Editing a nanobody against a Rieske domain-containing protein

Target, a Rieske domain-containing protein (possibly one domain of it): MPNWYKVAKISDLKIGEGKTVDIHGKPIALFNNGGTFQAIDNTCPHRGGSLGEGKLKENCVVCPLHQWTFNLETGQNIRNTAVKLNVYPTKIEGEEVWIEI

Starting nanobody, numbered sequentially along the chain: QVQLVESGGGLVQAGGSLRLSCAASGSVSSIYAYGWYRQAPGKERELVAAINRDDDDTYYADSVKGRFTISRDNAKNTVYLQMNSLKPEDTAVYYCAAMTLLSNKPYWGQGTQVTVSS

Predicted starting complex, target first:
């Protein structure tokens, strides 16, 4: 059964920043993309780079290791759309950010 | 509910300036950040600039850094975009957005056209 997990305050993550959060051993990348919070799998499928430490660029995250780039809405790699990360629902409740897994 | 009304768009020559305004109404106490997005023909809507409501933390797209300045007046619930050194590639519909505690999706204005002629 999917559950909602409180992972951050809105104030903990500046606009344009990402971070890795852990939900029961599962690493999730969380981004403040222009005030919209988006969540995807943290581990880049290429060489295991941490996407929460990647750079945001135009609705995408750039992996810090080999610059594979993923769309935050679809989870798809922009050069090879057959490569896809899970995208997780998010919500804001009070001043807290929640992720459904 | 939050409502947003943009103004200040128009036709300008390259190298010129425009100032966009966006007034928010409704549940304005729920707003924690404002943004300006733009959409050029045949392109996806892109975030141009954003500003937090309660501090001066800002974001700018690389294509506008040094030329555009976002600001806000919380007493008027209004956000601004000062656009200097305009280029033809800045031509787009510009949308005001409010990020609120009510939804993880922005509230949007109707957009205002900016056209930069060479």
């Amino acid at each position: 059964m999917p559950n909602w997990y409180k992972v951050a305050k809105i104030s903990d993550l500046k606009i344009g920043e990402g971070k890795t959060v852990d939900i029961h051993g599962k690493p999730i990348a969380l981004f403040n993309n222009g005030g919209t919070f988006q969540a995807i799998d943290n581990t880049c499928p290429h060489r295991g780079g941490s996407l929460g430490e990647g750079k945001l660029k135009e609705n995408c995250v750039v992996c810090p290791l080999h610059q594979w780039t993923f769309n935050l809405e679809t989870g798809q790699n922009i050069r090879n759309t057959a490569v896809k990360l899970n995208v997780y629902p998010t919500k804001i409740e009070g001043e807290e950010v929640w992720i459904e897994i | 509910q939050v409502q947003l009304v943009e103004s200040g768009g128009g036709l300008v020559q390259a190298g010129g300036s425009l100032r966009l305004s966006c007034a928010a109404s409704g549940s304005v106490s729920s707003i924690y950040a404002y943004g300006w997005y733009r959409q050029a023909p045949g392109k996806e809507r892109e975030l141009v600039a954003a500003i937090n409501r309660d501090d001066d933390d800002t974001y700018y797209a690389d294509s506008v850094k040094g030329r555009f300045t976002i600001s806000r007046d919380n007493a008027k619930n209004t956000v601004y975009l000062q656009m200097n050194s305009l280029k033809p590639e800045d031509t787009a519909v510009y949308y005001c957005a409010a990020m609120t505690l009510l939804s993880n999706k922005p509230y949007w204005g109707q957009g205002t056209q900016v056209t930069v002629s060479s």

All structures and binding effects here were predicted by computation, and none should be taken as an experimental result.

The first trial, M99V in CDR3, was computed to be unfavorable, so the starting design remained the running best. Methionine had rested against target G34 and G35, where the absence of side chains lets a partner approach the backbone closely. The valine variant could not be placed reliably on the target, leaving the cause unclear.

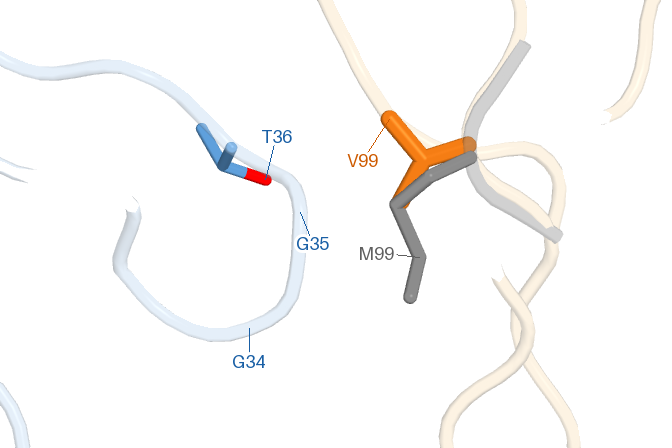
M99V laid onto the earlier design's pose by target G34, G35 and T36, with the old side chain gray, the new one orange and target residues blue. These views use one predicted model apiece and draw its polar contacts as dashes; the discussion ignores those that don't recur across predictions.

Trial 2 made Y32H in CDR1, which was computed to be unfavorable and was dropped. The tyrosine had lain against target I10, G35, F37 and I92 and hydrogen-bonded to the G35 backbone. Histidine offers less nonpolar surface, which may have mattered in this background, but the variant's placement was too uncertain to tell.

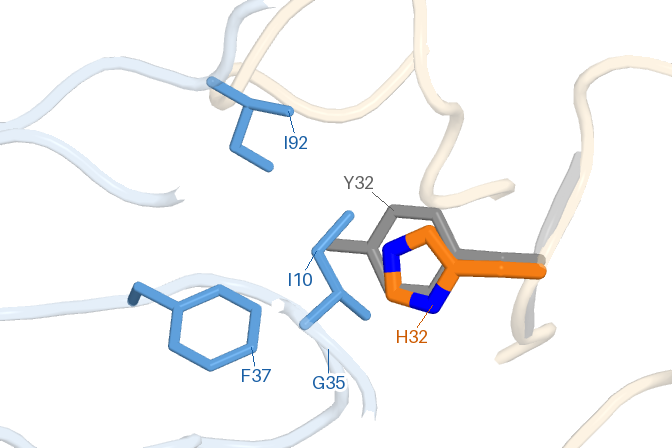
Y32H with target I10, G35, F37 and I92.

Y32L/N104R, in trial 3, was also computed to be unfavorable and was discarded. Leucine has no side-chain group for hydrogen bonding. In CDR3, the long, charged arginine replaced a compact asparagine that had bonded to target T90 and the F37 backbone. No dependable binding mode emerged, and either edit could have been responsible.

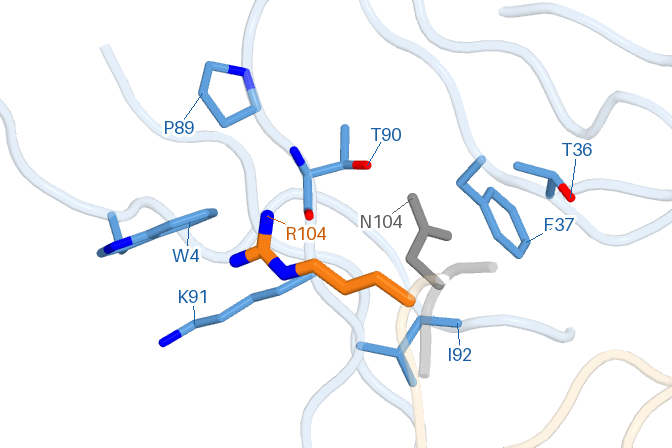
N104R laid onto the earlier design's pose near target T36, F37, T90 and I92.

In trial 4, the CDR3 pair L101I/L102Y was computed to be favorable and became the running best. Binder L101 had leaned on target E95, whereas I101 made a backbone-to-backbone hydrogen bond with target G94. L102 had lacked a stable contact, and Y102 only grazed target I92. Binder N104 also settled against target F37 and I92, suggesting that the pair helped seat the whole loop.

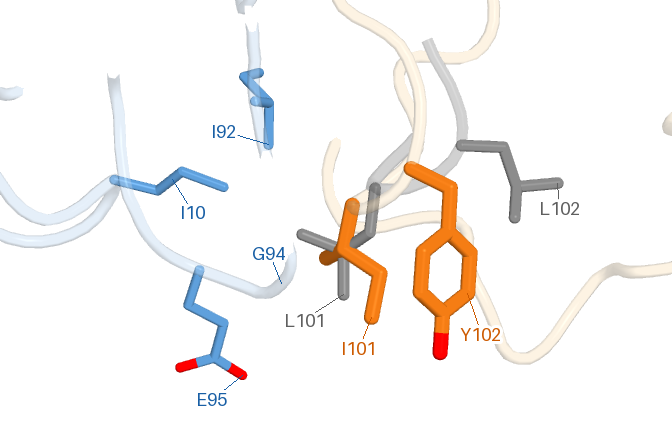
L101I/L102Y with target I10, I92, G94 and E95.

Trial 5 combined Y32A/I51D/M99E/S103G, was computed to be strongly unfavorable, and was rejected. The model found no convincing complex. Alanine removed the ring that had covered target I10, G35 and I92, and glutamate put a charge where methionine had met target G35. Aspartate at the normally inward-facing binder position 51 and flexible glycine at 103 added further possible causes.

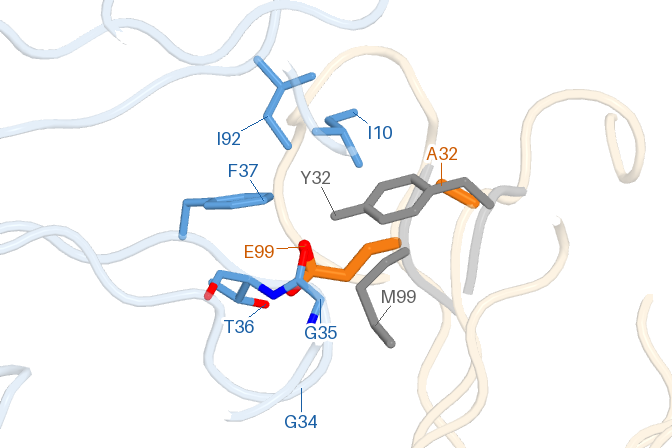
M99E and Y32A laid onto the earlier design's pose near target I10, G35, F37 and I92.

Trial 6 returned to Y32H, now alongside I101 and Y102. This time it was computed to be strongly favorable, and it joined the running best. Histidine gave up tyrosine's contact with target I92 but still met I10 and G35 and kept the hydrogen bond to the G35 backbone. Binder A50, N52 and P106 gained contacts with target G34, I15 and T36, respectively. The smaller ring may have let the surfaces fit more closely, a benefit that apparently depended on the edited CDR3.

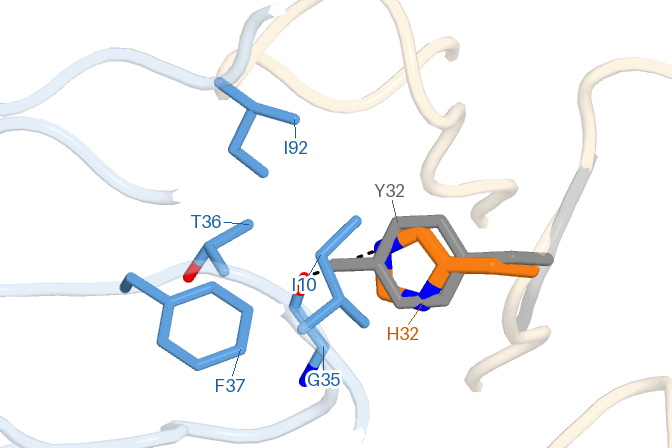
Y32H with target I10, G35, T36, F37 and I92.

H32F/T100R was computed to be strongly unfavorable in trial 7 and was not kept. Phenylalanine preserved a ring but lacked the nitrogens that let histidine form hydrogen bonds. Arginine brought bulk and charge to a CDR3 position that had only brushed hydrophobic target I92. Both were plausible liabilities, though no trustworthy arrangement was found to distinguish them.

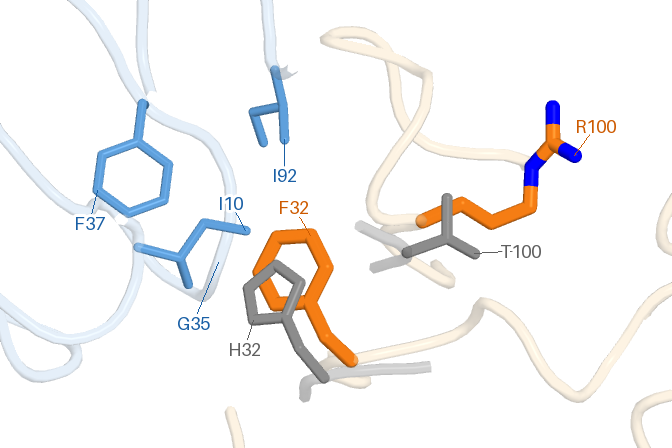
H32F/T100R with target I10, G35, F37 and I92.

For trial 8, S103N was computed to be roughly neutral, and serine stayed. Both small polar residues sat at the fringe of target I92. Binder I101 traded its contact with target E95 for a backbone hydrogen bond to G94, an interaction that came and went between designs.

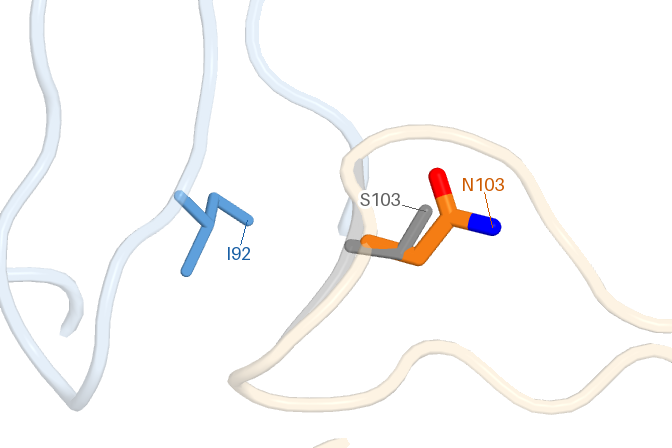
S103N beside target I92.

Trial 9 introduced Y59H/N104D, which was computed to be strongly unfavorable and was set aside. In CDR2, histidine kept tyrosine's contacts with target I15 and G16. The visible damage was in CDR3: N104 had bonded to target T90 and the F37 backbone while nestling against F37 and I92, but D104 merely skimmed T36 and T90. Binder I101 also lost target I10 and E95. Aspartate resembles asparagine in shape but is charged and lacks the amide hydrogen-bond donor, making it the likelier culprit, although it was not tested alone.

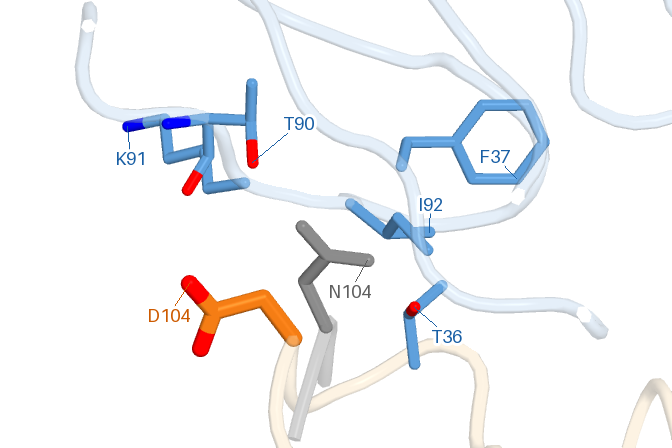
N104D with target T36, F37, T90, K91 and I92.

When trial 10 revisited M99V, the edit was computed to be favorable and was carried forward. Valine retained methionine's contact with target G35 and added T36, while binder I101 lost its contact with target I10. A short, branched side chain may have suited this shallow surface once binder positions 32, 101 and 102 had changed. Given the first trial, the advantage belonged to this setting rather than to valine in general.

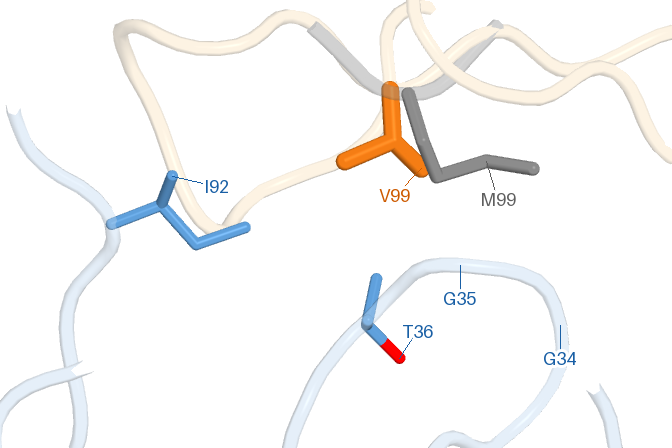
M99V with target G34, G35, T36 and I92.

Trial 11, I51L in CDR2, was computed to be about neutral and was not adopted. The two hydrophobic isomers made equally marginal contact with target I15. Binder N52 lost its contact with I15, and binder D57 lost both target K14 and its hydrogen bond to the I15 backbone. The contacts did not explain why these losses cost so little.

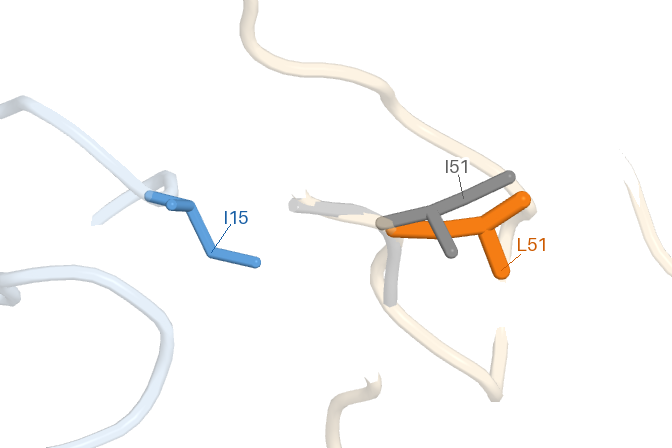
I51L beside target I15.

In trial 12, Y102F was computed to be essentially neutral, leaving tyrosine in the running best. Either ring just reached target I92, so the hydroxyl appeared to contribute little.

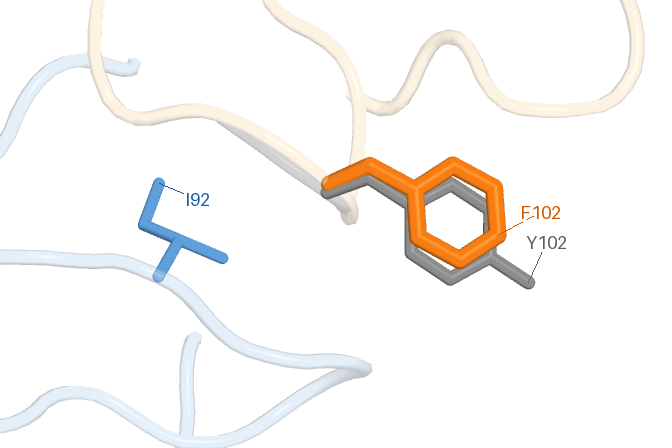
Y102F beside target I92.

The set A33S/Y59F/V99T/T100I in trial 13 was computed to be strongly unfavorable and was abandoned. Serine and threonine added hydroxyls at binder positions facing the target's G34 to T36 stretch, where they might have been buried without partners. The other edits removed polarity near target I15 and I92. Without a credible modelled complex, the loss could not be assigned to any one edit.

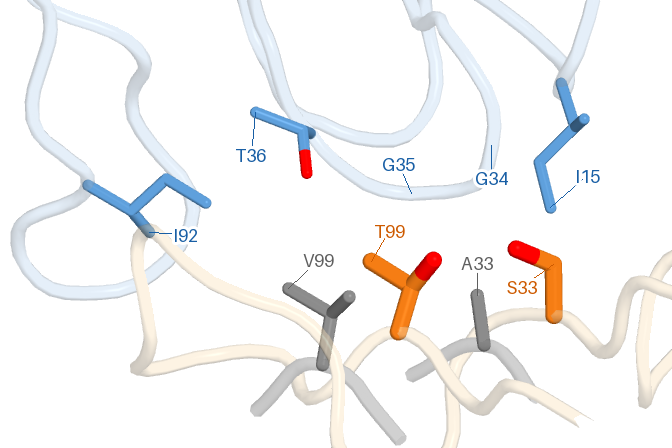
V99T and A33S with target I15, G34, G35, T36 and I92.

Trial 14 paired D57S/S103P, was computed to be strongly unfavorable, and went no further. D57 in CDR2 had lain against target K14 and bonded to the I15 backbone, whereas serine held no lasting contact. Proline, which constrains the backbone, lost the light touch of S103 on target I92. Binder I101 and Y102 gained contact with I92, and N104 bonded to the target G35 backbone, but binder H32, N52 and V99 lost target I10, I15 and T36, respectively. Since D57's contacts had vanished harmlessly in trial 11, the broader shift may have mattered more.

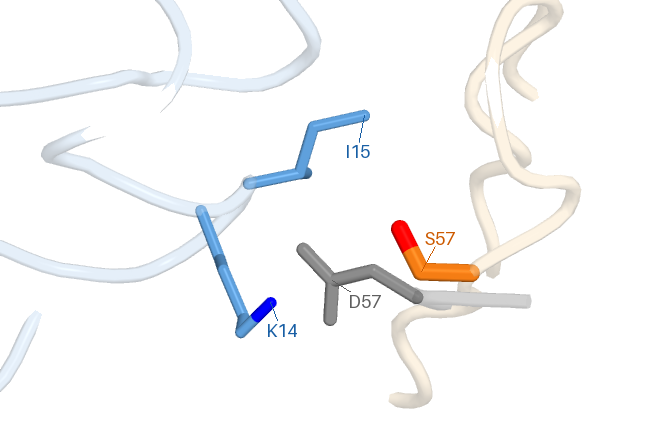
D57S with target K14 and I15.

A33G/S103N, in trial 15, was computed to be strongly unfavorable and was left behind. Glycine lost alanine's slight contact with target G34 and G35, while N103 stayed at the edge of target I92. Binder N104 and P106 both lost target T36. S103N alone had been neutral in an earlier background, so suspicion fell on A33G, perhaps because the missing methyl had supported the neighboring loops.

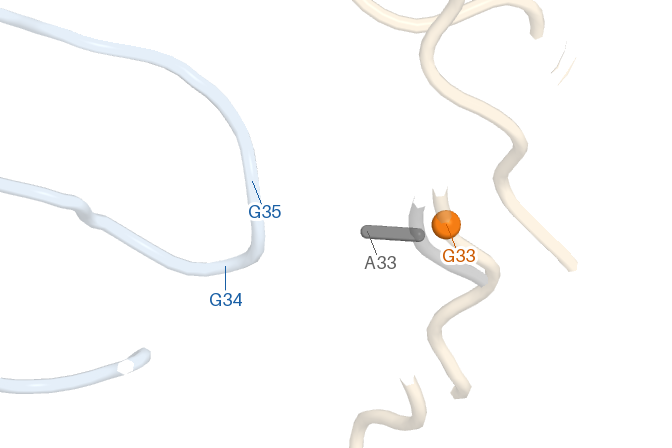
A33G with target G34 and G35.

Trial 16 tested N104T alone. It was computed to be strongly unfavorable, and asparagine was retained. N104 had fitted against target T36, F37, K91 and I92, with hydrogen bonds to T90 and the F37 backbone. The threonine variant had no well-defined position on the target. Its shorter, branched side chain probably could not reproduce the reach and bonding pattern of the amide.

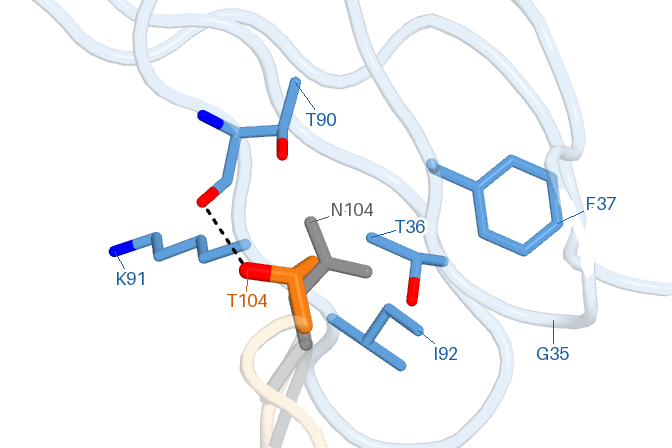
N104T with target T36, F37, T90, K91 and I92.

In trial 17, I31V/T58I/S103R/K105R was computed to be favorable, and all four edits entered the running best. Binder positions 31 and 58 stayed clear of the target, R103 grazed target I92 as serine had, and R105 newly brushed target T36. The clearer gains lay elsewhere: binder R53 formed a salt bridge with target E95, and binder D57 moved against target I15. Binder N52 lost I15, while V99 and N104 lost T36. The benefit seemed indirect and could not be credited to a single edit.

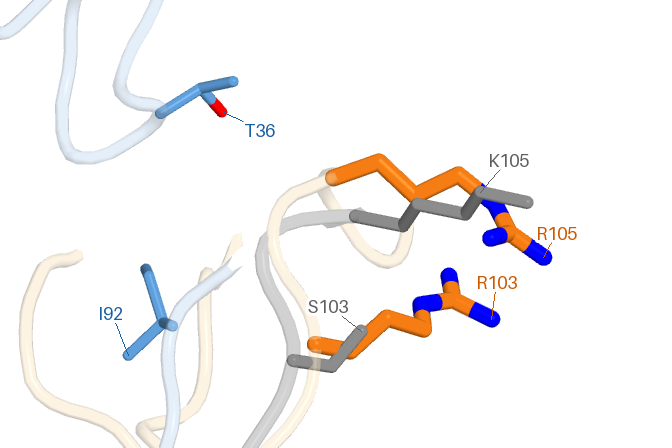
S103R and K105R with target T36 and I92.

Trial 18, H32N, was computed to be unfavorable, so histidine stayed. Asparagine still reached target I10 but lost both the contact with G35 and the hydrogen bond to its backbone. Binder N104 also lost a hydrogen bond to the target T90 backbone. Polarity alone seemed insufficient at position 32, where the ring's size and geometry probably mattered too.

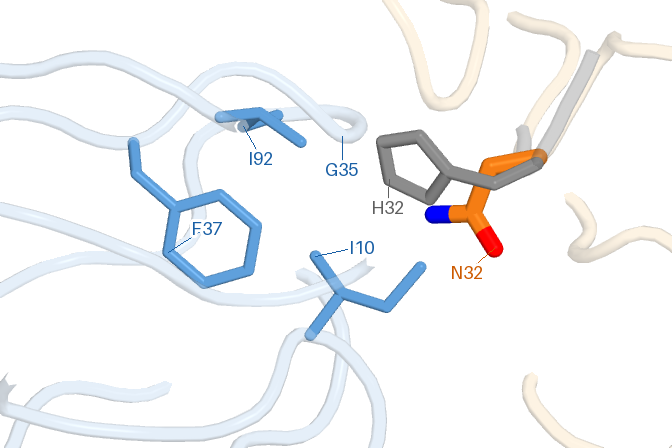
H32N with target I10, G35, F37 and I92.

The overall best was the design from trial 17, carrying I31V/Y32H/T58I/M99V/L101I/L102Y/S103R/K105R. It was computed to be much more favorable than the start, with a confidently predicted interface.

Final nanobody: QVQLVESGGGLVQAGGSLRLSCAASGSVSSVHAYGWYRQAPGKERELVAAINRDDDDIYYADSVKGRFTISRDNAKNTVYLQMNSLKPEDTAVYYCAAVTIYRNRPYWGQGTQVTVSS

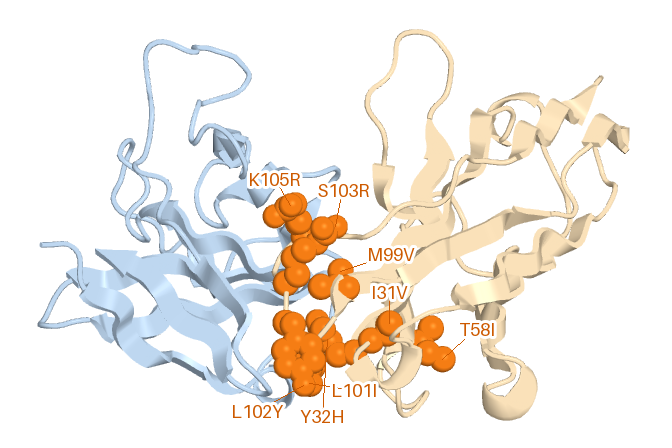
The whole final complex, with the target pale blue, the binder pale orange and side chains that differ from the start shown as orange spheres.

Against this target, the predictions favored close-fitting side chains that could hydrogen-bond to exposed backbone. Binder position 104 called for asparagine, bonding to target F37 and T90 while fitting against K91 and I92. With I101 and Y102 in place, histidine was preferred at binder position 32, spanning target I10 and G35, and valine was then preferred at 99, over G35. Binder I101 supplied a backbone bond to target G94, and either tyrosine or phenylalanine served at 102.

Around that center, binder A50, D57 and Y59 covered the target's K14 to G16 segment, and framework L47 met target G34. Binder R53 and D62 formed salt bridges with target E95 and K55, though their value was never tested directly. The predictions argued against replacing binder N104 or shrinking H32 to asparagine and, less certainly because those edits came in groups, against glycine at 33, proline at 103, or polar and charged residues at 99. They also favored retesting rejected edits after nearby changes, since Y32H and M99V helped only in later backgrounds.